# A nanobody against a LysR substrate binding domain

Let's begin with the surface our nanobody covers, a patch of helices, strands and loops on the LysR substrate binding domain protein of Francisella tularensis subsp. holarctica. It is largely charged and polar, with a few hydrophobic side chains among the acids, lysines and amides.

Here is the target: MDSDYDLVIRMGNLVDSNLIVSPLRTVATKYVASHDFIQKHGQVTNPRQLENLPLIYGSVKRWSLISNKDKYTLHIHNNGIHVTSGRVMKQAALAGLGITRLVDIYVESDIKNGNLVEVLSDYTETTPLSIISLPVKYQLKRINSLIKYLKQHFNELYLEML

And here is the starting nanobody: QVQLVESGGGLVQAGGSLRLSCAASGFSISDYVMWWYRQAPGKEREWVAAINTNGSRTWYADSVKGRFTISRDNAKNTVYLQMNSLKPEDTAVYYCNVRISSSGKPSKQYWGQGTQVTVSA

Modelled complex:
């Protein structure tokens, strides 16, 4: 944990026993494209198809696709559009420019209303999000109050930052 | 328990029409995109049509555009596929499908048992 921060939000399972872990929620990382993309390029049912399809990626250039029966690691080289934010990734996917990988908070409403199509759903990774703090910081009333507020309002706050 | 039950299949001559129904139970279709797929003997299941939650947008595979119409009646929890100008190549088992997504969890697909459509020359 960076000593300059009172709280850190972290994805993944944390094994450091010197920290207070306050669970926020679970997120699902989903692969999505527009209906127009699927109509043009065909159904996407095998992760190996991603090698030859247009991709939209951000900071994560290694996609691990694991299901009950299959495991595949994609290293993105020259078949993608590299963008700087999840918001741009979503807009590019809505425009039919490729398949992108995003946490469900970004795309839930677009999947529900049909503007985006989830593909490779058997390979969806679920990940806990947690608030991480030092024990001494956790005891502070203002820090504990902020943790409670974040737990109640995380999805709203996260979507406003988009 | 989520269930989808297709009906309305049968034998029809080329050029004819059929209307398929998909009755849903265990969930409200008003919350989800609904899908039709089909599977001809010896072939992989293929997508046919989709309709968004309120019916304002529909999508069709190229092979059925202009001939098939997907619709929904959310009050009856039922989805329809009107199939006109049927061709022998439309012969298949037709399946209704829903993808139920929960925040922070993997999506799950549910399928009906299917209804046979046979189009004779």
């Amino acid at each position: 944990m960076d000593s300059d921060y009172d709280l850190v939000i972290r994805m993944g399972n944390l094994v450091d026993s010197n920290l207070i872990v306050s669970p926020l929620r679970t997120v699902a990382t989903k692969y999505v494209a527009s209906h127009d993309f699927i109509q043009k390029h065909g159904q996407v049912t095998n992760p190996r198809q991603l090698e030859n399809l247009p991709l939209i990626y951000g900071s994560v250039k290694r996609w691990s696709l694991i299901s009950n029966k299959d495991k595949y690691t994609l290293h993105i080289h020259n078949n993608g559009i590299h963008v700087t934010s999840g918001r741009v990734m979503k807009q590019a996917a809505l425009a039919g420019l490729g398949i992108t990988r995003l946490v469900d908070i970004y795309v839930e409403s677009d999947i529900k209303n049909g503007n985006l199509v989830e593909v490779l759903s058997d390979y969806t990774e679920t990940t806990p999000l947690s608030i991480i703090s030092l024990p001494v910081k956790y005891q502070l009333k203002r820090i504990n109050s902020l943790i409670k507020y974040l737990k109640q309002h995380f999805n709203e706050l996260y979507l406003e930052m988009l | 328990q989520v269930q989808l039950v297709e009906s309305g299949g049968g034998l029809v001559q080329a050029g004819g029409s059929l209307r398929l129904s998909c009755a849903a139970s265990g969930f409200s279709i008003s919350d989800y995109v609904m899908w039709w797929y089909r599977q001809a003997p010896g072939k992989e299941r293929e997508w046919v049509a989709a309709i968004n939650t309120n019916g304002s947008r529909t999508w069709y595979a190229d092979s059925v555009k202009g001939r098939f119409t997907i619709s929904r009646d959310n009050a009856k929890n039922t989805v329809y596929l009107q199939m006109n100008s049927l061709k022998p190549e439309d012969t298949a088992v037709y399946y209704c499908n829903v993808r139920i997504s929960s925040s922070g969890k993997p999506s799950k697909q549910y399928w009906g048992q299917g209804t046979q459509v046979t189009v004779s020359a």

Numbering is sequential along each chain, rather than following an antibody scheme. All structures and binding effects here are computed, not measured.

At the outset, the binder's Trp35 and Trp59 rest against target His35. In CDR3, the third binding loop, Ser103, Gly104 and Ser107 form hydrogen bonds with charged target residues. Each substitution goes into the best design so far, which we'll call the working design.

## 1. G104R in CDR3

We start with G104R, which is predicted to weaken binding greatly. The binder's Gly104 hydrogen-bonds through its backbone to target Asp104, and with arginine there, no reliable complex emerges. A positive charge beside an aspartate sounds attractive, but the loop may need glycine's small size or unusual backbone freedom.

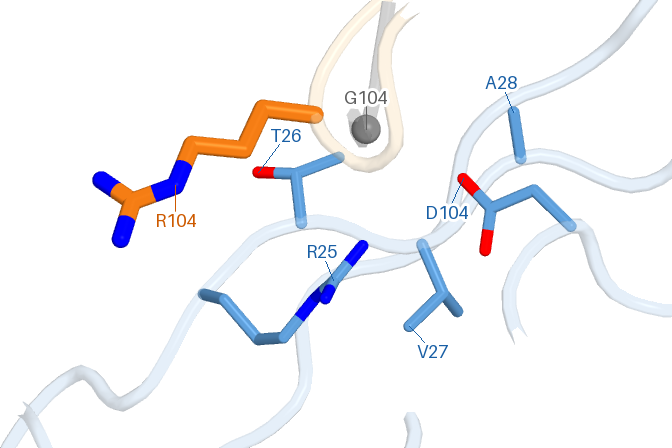
G104R, with the old residue in gray, the new side chain in orange, and target Arg25, Thr26, Val27, Ala28 and Asp104 in blue. Each close-up shows one of several predicted models, with close polar atoms joined by dashes; the description keeps to bonds found in a majority of the models.

## 2. D31P in CDR1

With D31P, predicted affinity is lower. The binder's Asp31 only grazes target Lys112, so there is little contact to lose, yet the nanobody's placement becomes uncertain. Proline restricts the backbone and removes its amide hydrogen, which could distort CDR1.

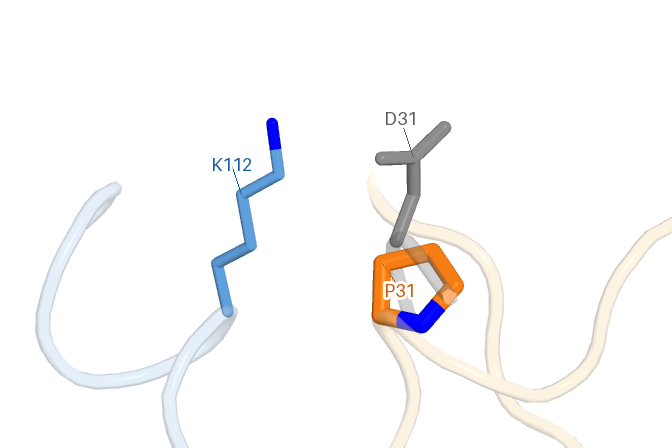
D31P beside target Lys112.

## 3. R57P in CDR2

The R57P design is predicted to bind far more weakly. The binder's Arg57 has only marginal contact with target Asn115, and the proline version cannot be placed with confidence. That small contact hardly explains so large a loss; perhaps proline disturbs the backbone leading to binder Trp59.

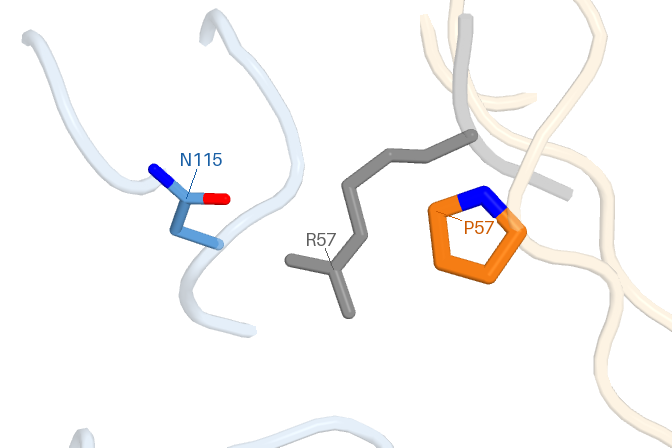
R57P near target Asn115.

## 4. G104Q in CDR3

Now consider G104Q: predicted affinity is much lower. Where glycine offers its backbone hydrogen bond to target Asp104, glutamine leaves us without a dependable binding arrangement. Since a neutral side chain fares as poorly as a charged one, size or backbone geometry is the likelier problem. We keep glycine.

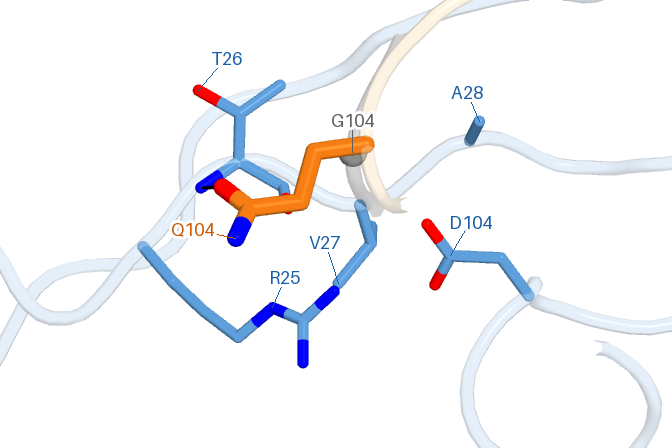
G104Q with target Arg25, Thr26, Val27, Ala28 and Asp104.

## 5. V33L in CDR1

V33L is predicted to weaken binding. The binder's Val33 sits against target Gly114, whereas the leucine design has no trustworthy fit. Both side chains are hydrophobic, but leucine branches farther from the backbone, and that shape may sit awkwardly against this target loop.

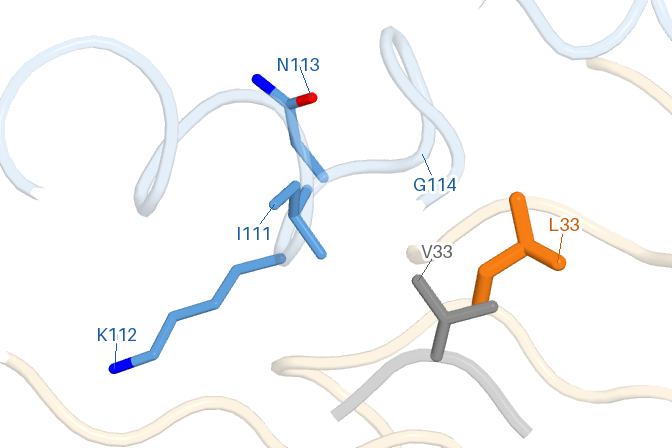
V33L alongside target Ile111, Lys112, Asn113 and Gly114.

## 6. W35M in CDR1

W35M leaves predicted affinity about the same. The binder's Trp35 lies against target His35 and Val117, which methionine only brushes. Meanwhile, binder Arg99 gains packing against target Glu118 and a hydrogen bond to target Ser121, possibly making up the difference. With no net gain, tryptophan stays.

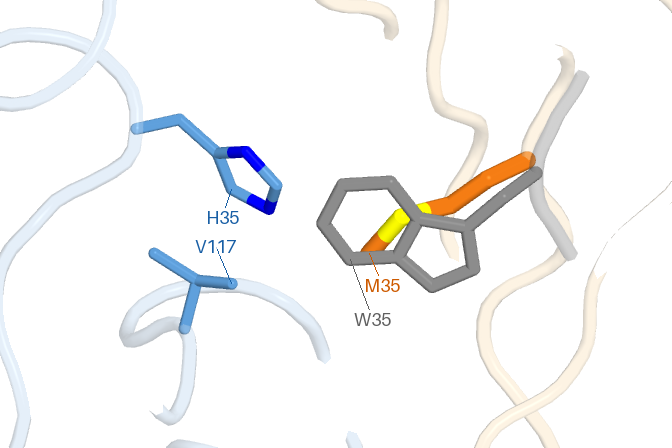
W35M with target His35 and Val117.

## 7. S107H in CDR3

For S107H, the prediction is much weaker binding. The binder's Ser107 hydrogen-bonds to target Lys30 and Glu118; with histidine, the complex is too uncertain to read. A small hydroxyl can both donate and accept hydrogen bonds, and a bulkier ring probably cannot do that job in the same space.

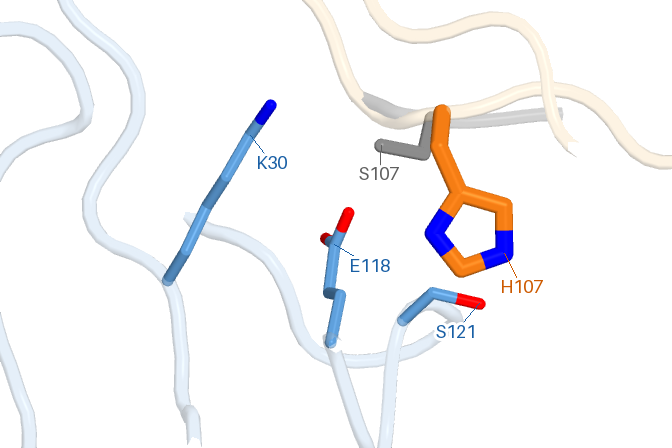
S107H near target Lys30, Glu118 and Ser121.

## 8. S101E in CDR3

The S101E design is predicted to bind more weakly. The binder's Ser101 just reaches target Lys30, so you might imagine glutamate forming a salt bridge, but no convincing complex results. Extra bulk or repulsion from nearby target acids could be responsible. Our working design is still the starting sequence.

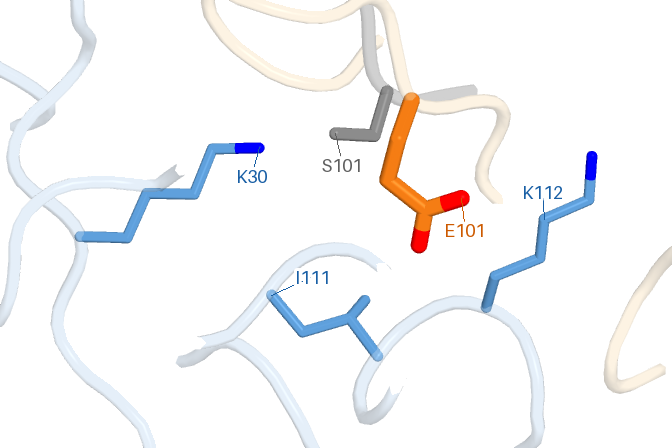
S101E with target Lys30, Ile111 and Lys112.

## 9. T53S in CDR2

T53S is predicted to strengthen binding. The binder's Thr53 grazes target Lys112, while serine lightly touches both Lys112 and Asn113. Elsewhere, the backbone of binder Tyr60 gains a hydrogen bond to target Gln39. Removing a methyl group may let the nanobody settle differently, although the local contacts explain little. We carry Ser53 forward.

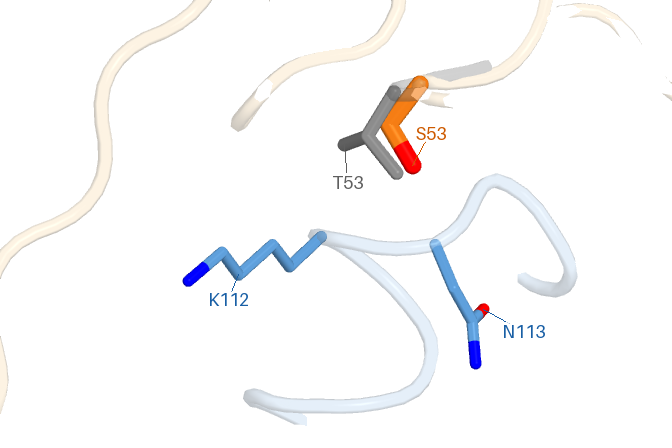
T53S beside target Lys112 and Asn113.

## 10. D31E in CDR1

With D31E, predicted binding is essentially unchanged from the new working design. Glutamate, like aspartate, only skims target Lys112. The charge is preserved and the extra reach adds no apparent interaction, so the binder keeps Asp31.

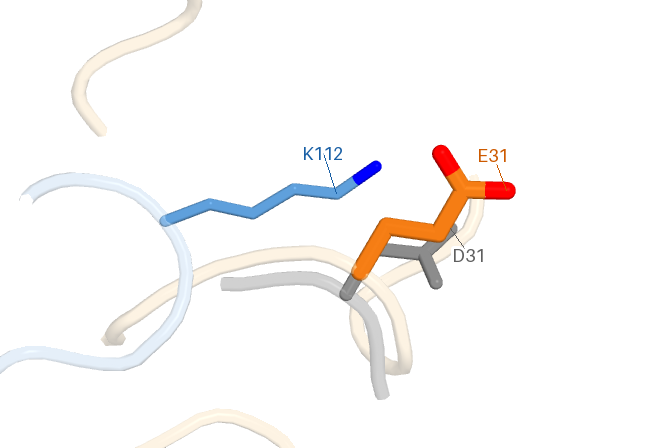
D31E next to target Lys112.

## 11. S103G in CDR3

S103G makes little difference to predicted affinity. In the working design, binder Ser103 hydrogen-bonds to target Arg25; glycine merely brushes target Arg25, Thr26 and Asp104. Binder Ser101 gains a hydrogen bond to target Glu108, while framework Trp47 loses its packing against target Gln43. These changes may cancel, and the substitution is set aside.

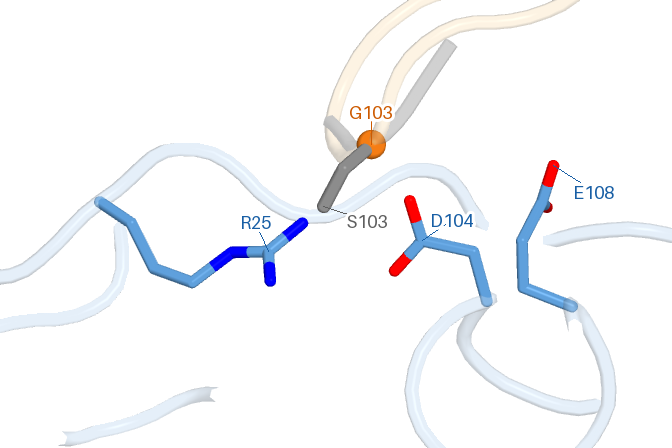
S103G with target Arg25, Asp104 and Glu108.

## 12. P106D in CDR3

P106D is predicted to weaken binding sharply. The binder's Pro106 nestles against target Thr124 and Thr126, and the aspartate design finds no well-defined position on the target. Proline plausibly supplies both a nonpolar surface and a rigid bend, neither of which aspartate preserves.

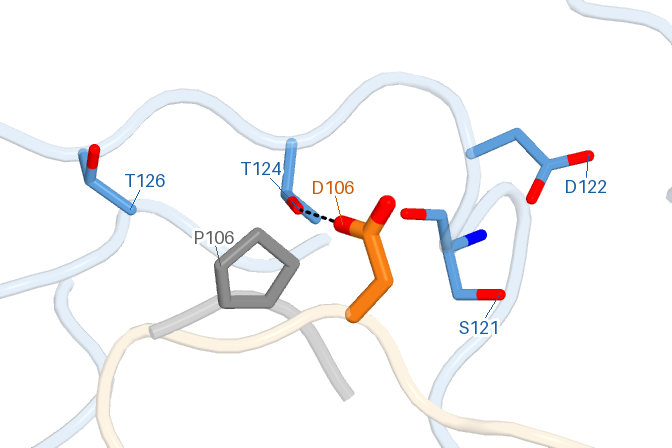
P106D near target Ser121, Asp122, Thr124 and Thr126.

## 13. S103L in CDR3

The S103L design is predicted to bind more tightly. Serine's hydrogen bond to target Arg25 gives way to leucine packing against target Asp104 and Glu108. Remember that even acidic side chains have carbon atoms to lean on.

As with glycine here, binder Ser101 gains a hydrogen bond to target Glu108, and binder Trp47 loses its packing with target Gln43. Because those shared changes bring no net benefit in the glycine design, leucine's own packing is the likely advantage. Leu103 joins the working design.

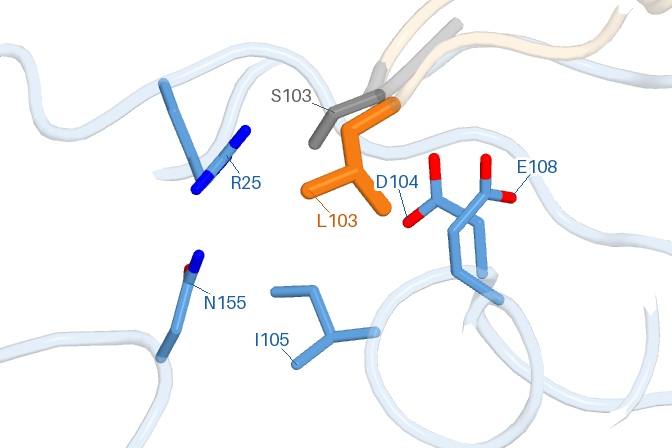
S103L among target Arg25, Asp104, Ile105, Glu108 and Asn155.

## 14. V33I in CDR1

With V33I, predicted affinity is higher. In the working design, binder Val33 has only glancing contact with the target stretch from Ile111 to Gly114. Isoleucine rests against target Gly114, and its backbone hydrogen-bonds to that of target Lys112.

Other binder residues engage too: Tyr32 packs against target Lys112, Trp47 meets target His35, and Ser53 forms a backbone-to-backbone hydrogen bond with target Asn113. Unlike leucine, isoleucine adds bulk while keeping valine's branch near the backbone. That may explain their opposite outcomes, though leucine was tried in an earlier background. We keep Ile33.

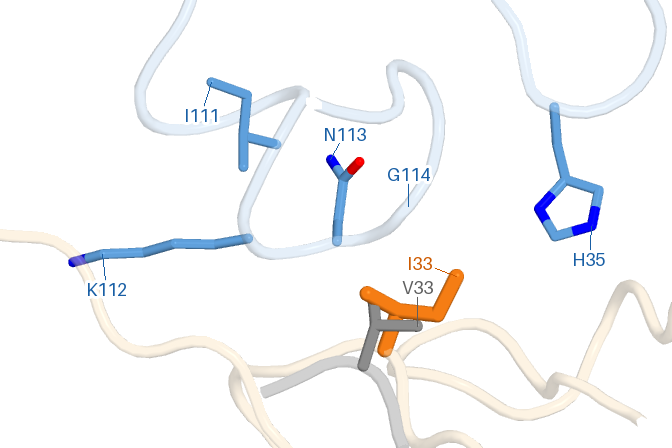
V33I with target His35, Ile111, Lys112, Asn113 and Gly114.

## 15. R99N in CDR3

After R99N, predicted affinity holds roughly steady. The binder's Arg99 by now scarcely contacts target Val117 and Glu118, whereas asparagine hydrogen-bonds to Glu118. The new bond may simply offset the loss of arginine's attraction to that acid. Arg99 stays.

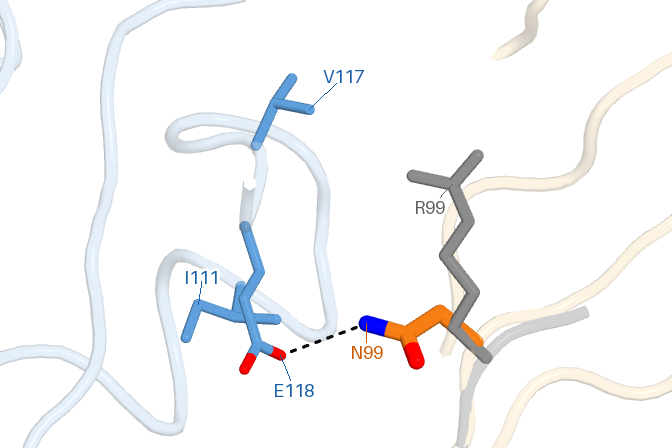
R99N near target Ile111, Val117 and Glu118.

## What this target wants from a binder

The best design overall carries T53S, S103L and V33I: QVQLVESGGGLVQAGGSLRLSCAASGFSISDYIMWWYRQAPGKEREWVAAINSNGSRTWYADSVKGRFTISRDNAKNTVYLQMNSLKPEDTAVYYCNVRISSLGKPSKQYWGQGTQVTVSA

It is predicted to bind far more tightly than the starting nanobody, with moderate confidence in the modelled interface.

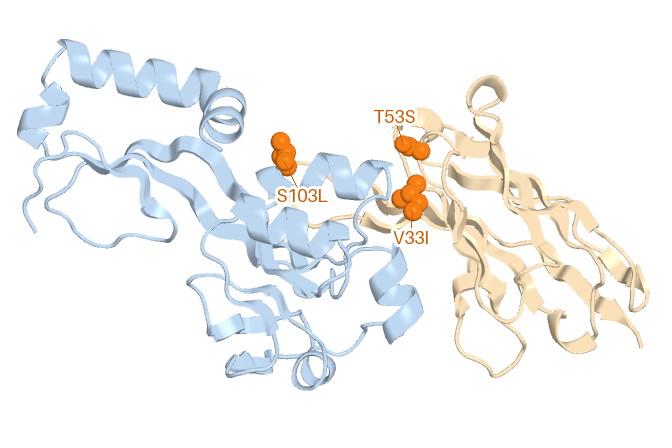
The whole final complex, with the target in pale blue, the binder in pale orange and the side chains that differ from the start as orange spheres.

So what do the predictions favor? In the binder's CDR3, they favor leucine at 103 against target Asp104, Ile105 and Glu108, glycine at 104 for its backbone bond to target Asp104, and proline at 106 against target Thr124 and Thr126. Small hydroxyls suit the charged surface, with binder Ser101 bonding to target Glu108 and binder Ser107 to target Lys30 and Glu118.

Along target Lys112 to Gly114, they favor a beta-branched isoleucine at binder position 33 and a small serine at 53, both making backbone hydrogen bonds, with Tyr32 packing alongside. The binder's Trp35, Trp47 and Trp59 gather around target His35, although methionine is tolerated at 35. Nearby, binder Arg57 forms a salt bridge with target Asp36, and the backbone of binder Tyr60 bonds to target Gln39.

The predictions argue against proline at binder positions 31 and 57, leucine at 33, acids at 101 and 106, and large side chains at 104 and 107. Charged as this surface is, they favor close fit and backbone hydrogen bonds over added charge.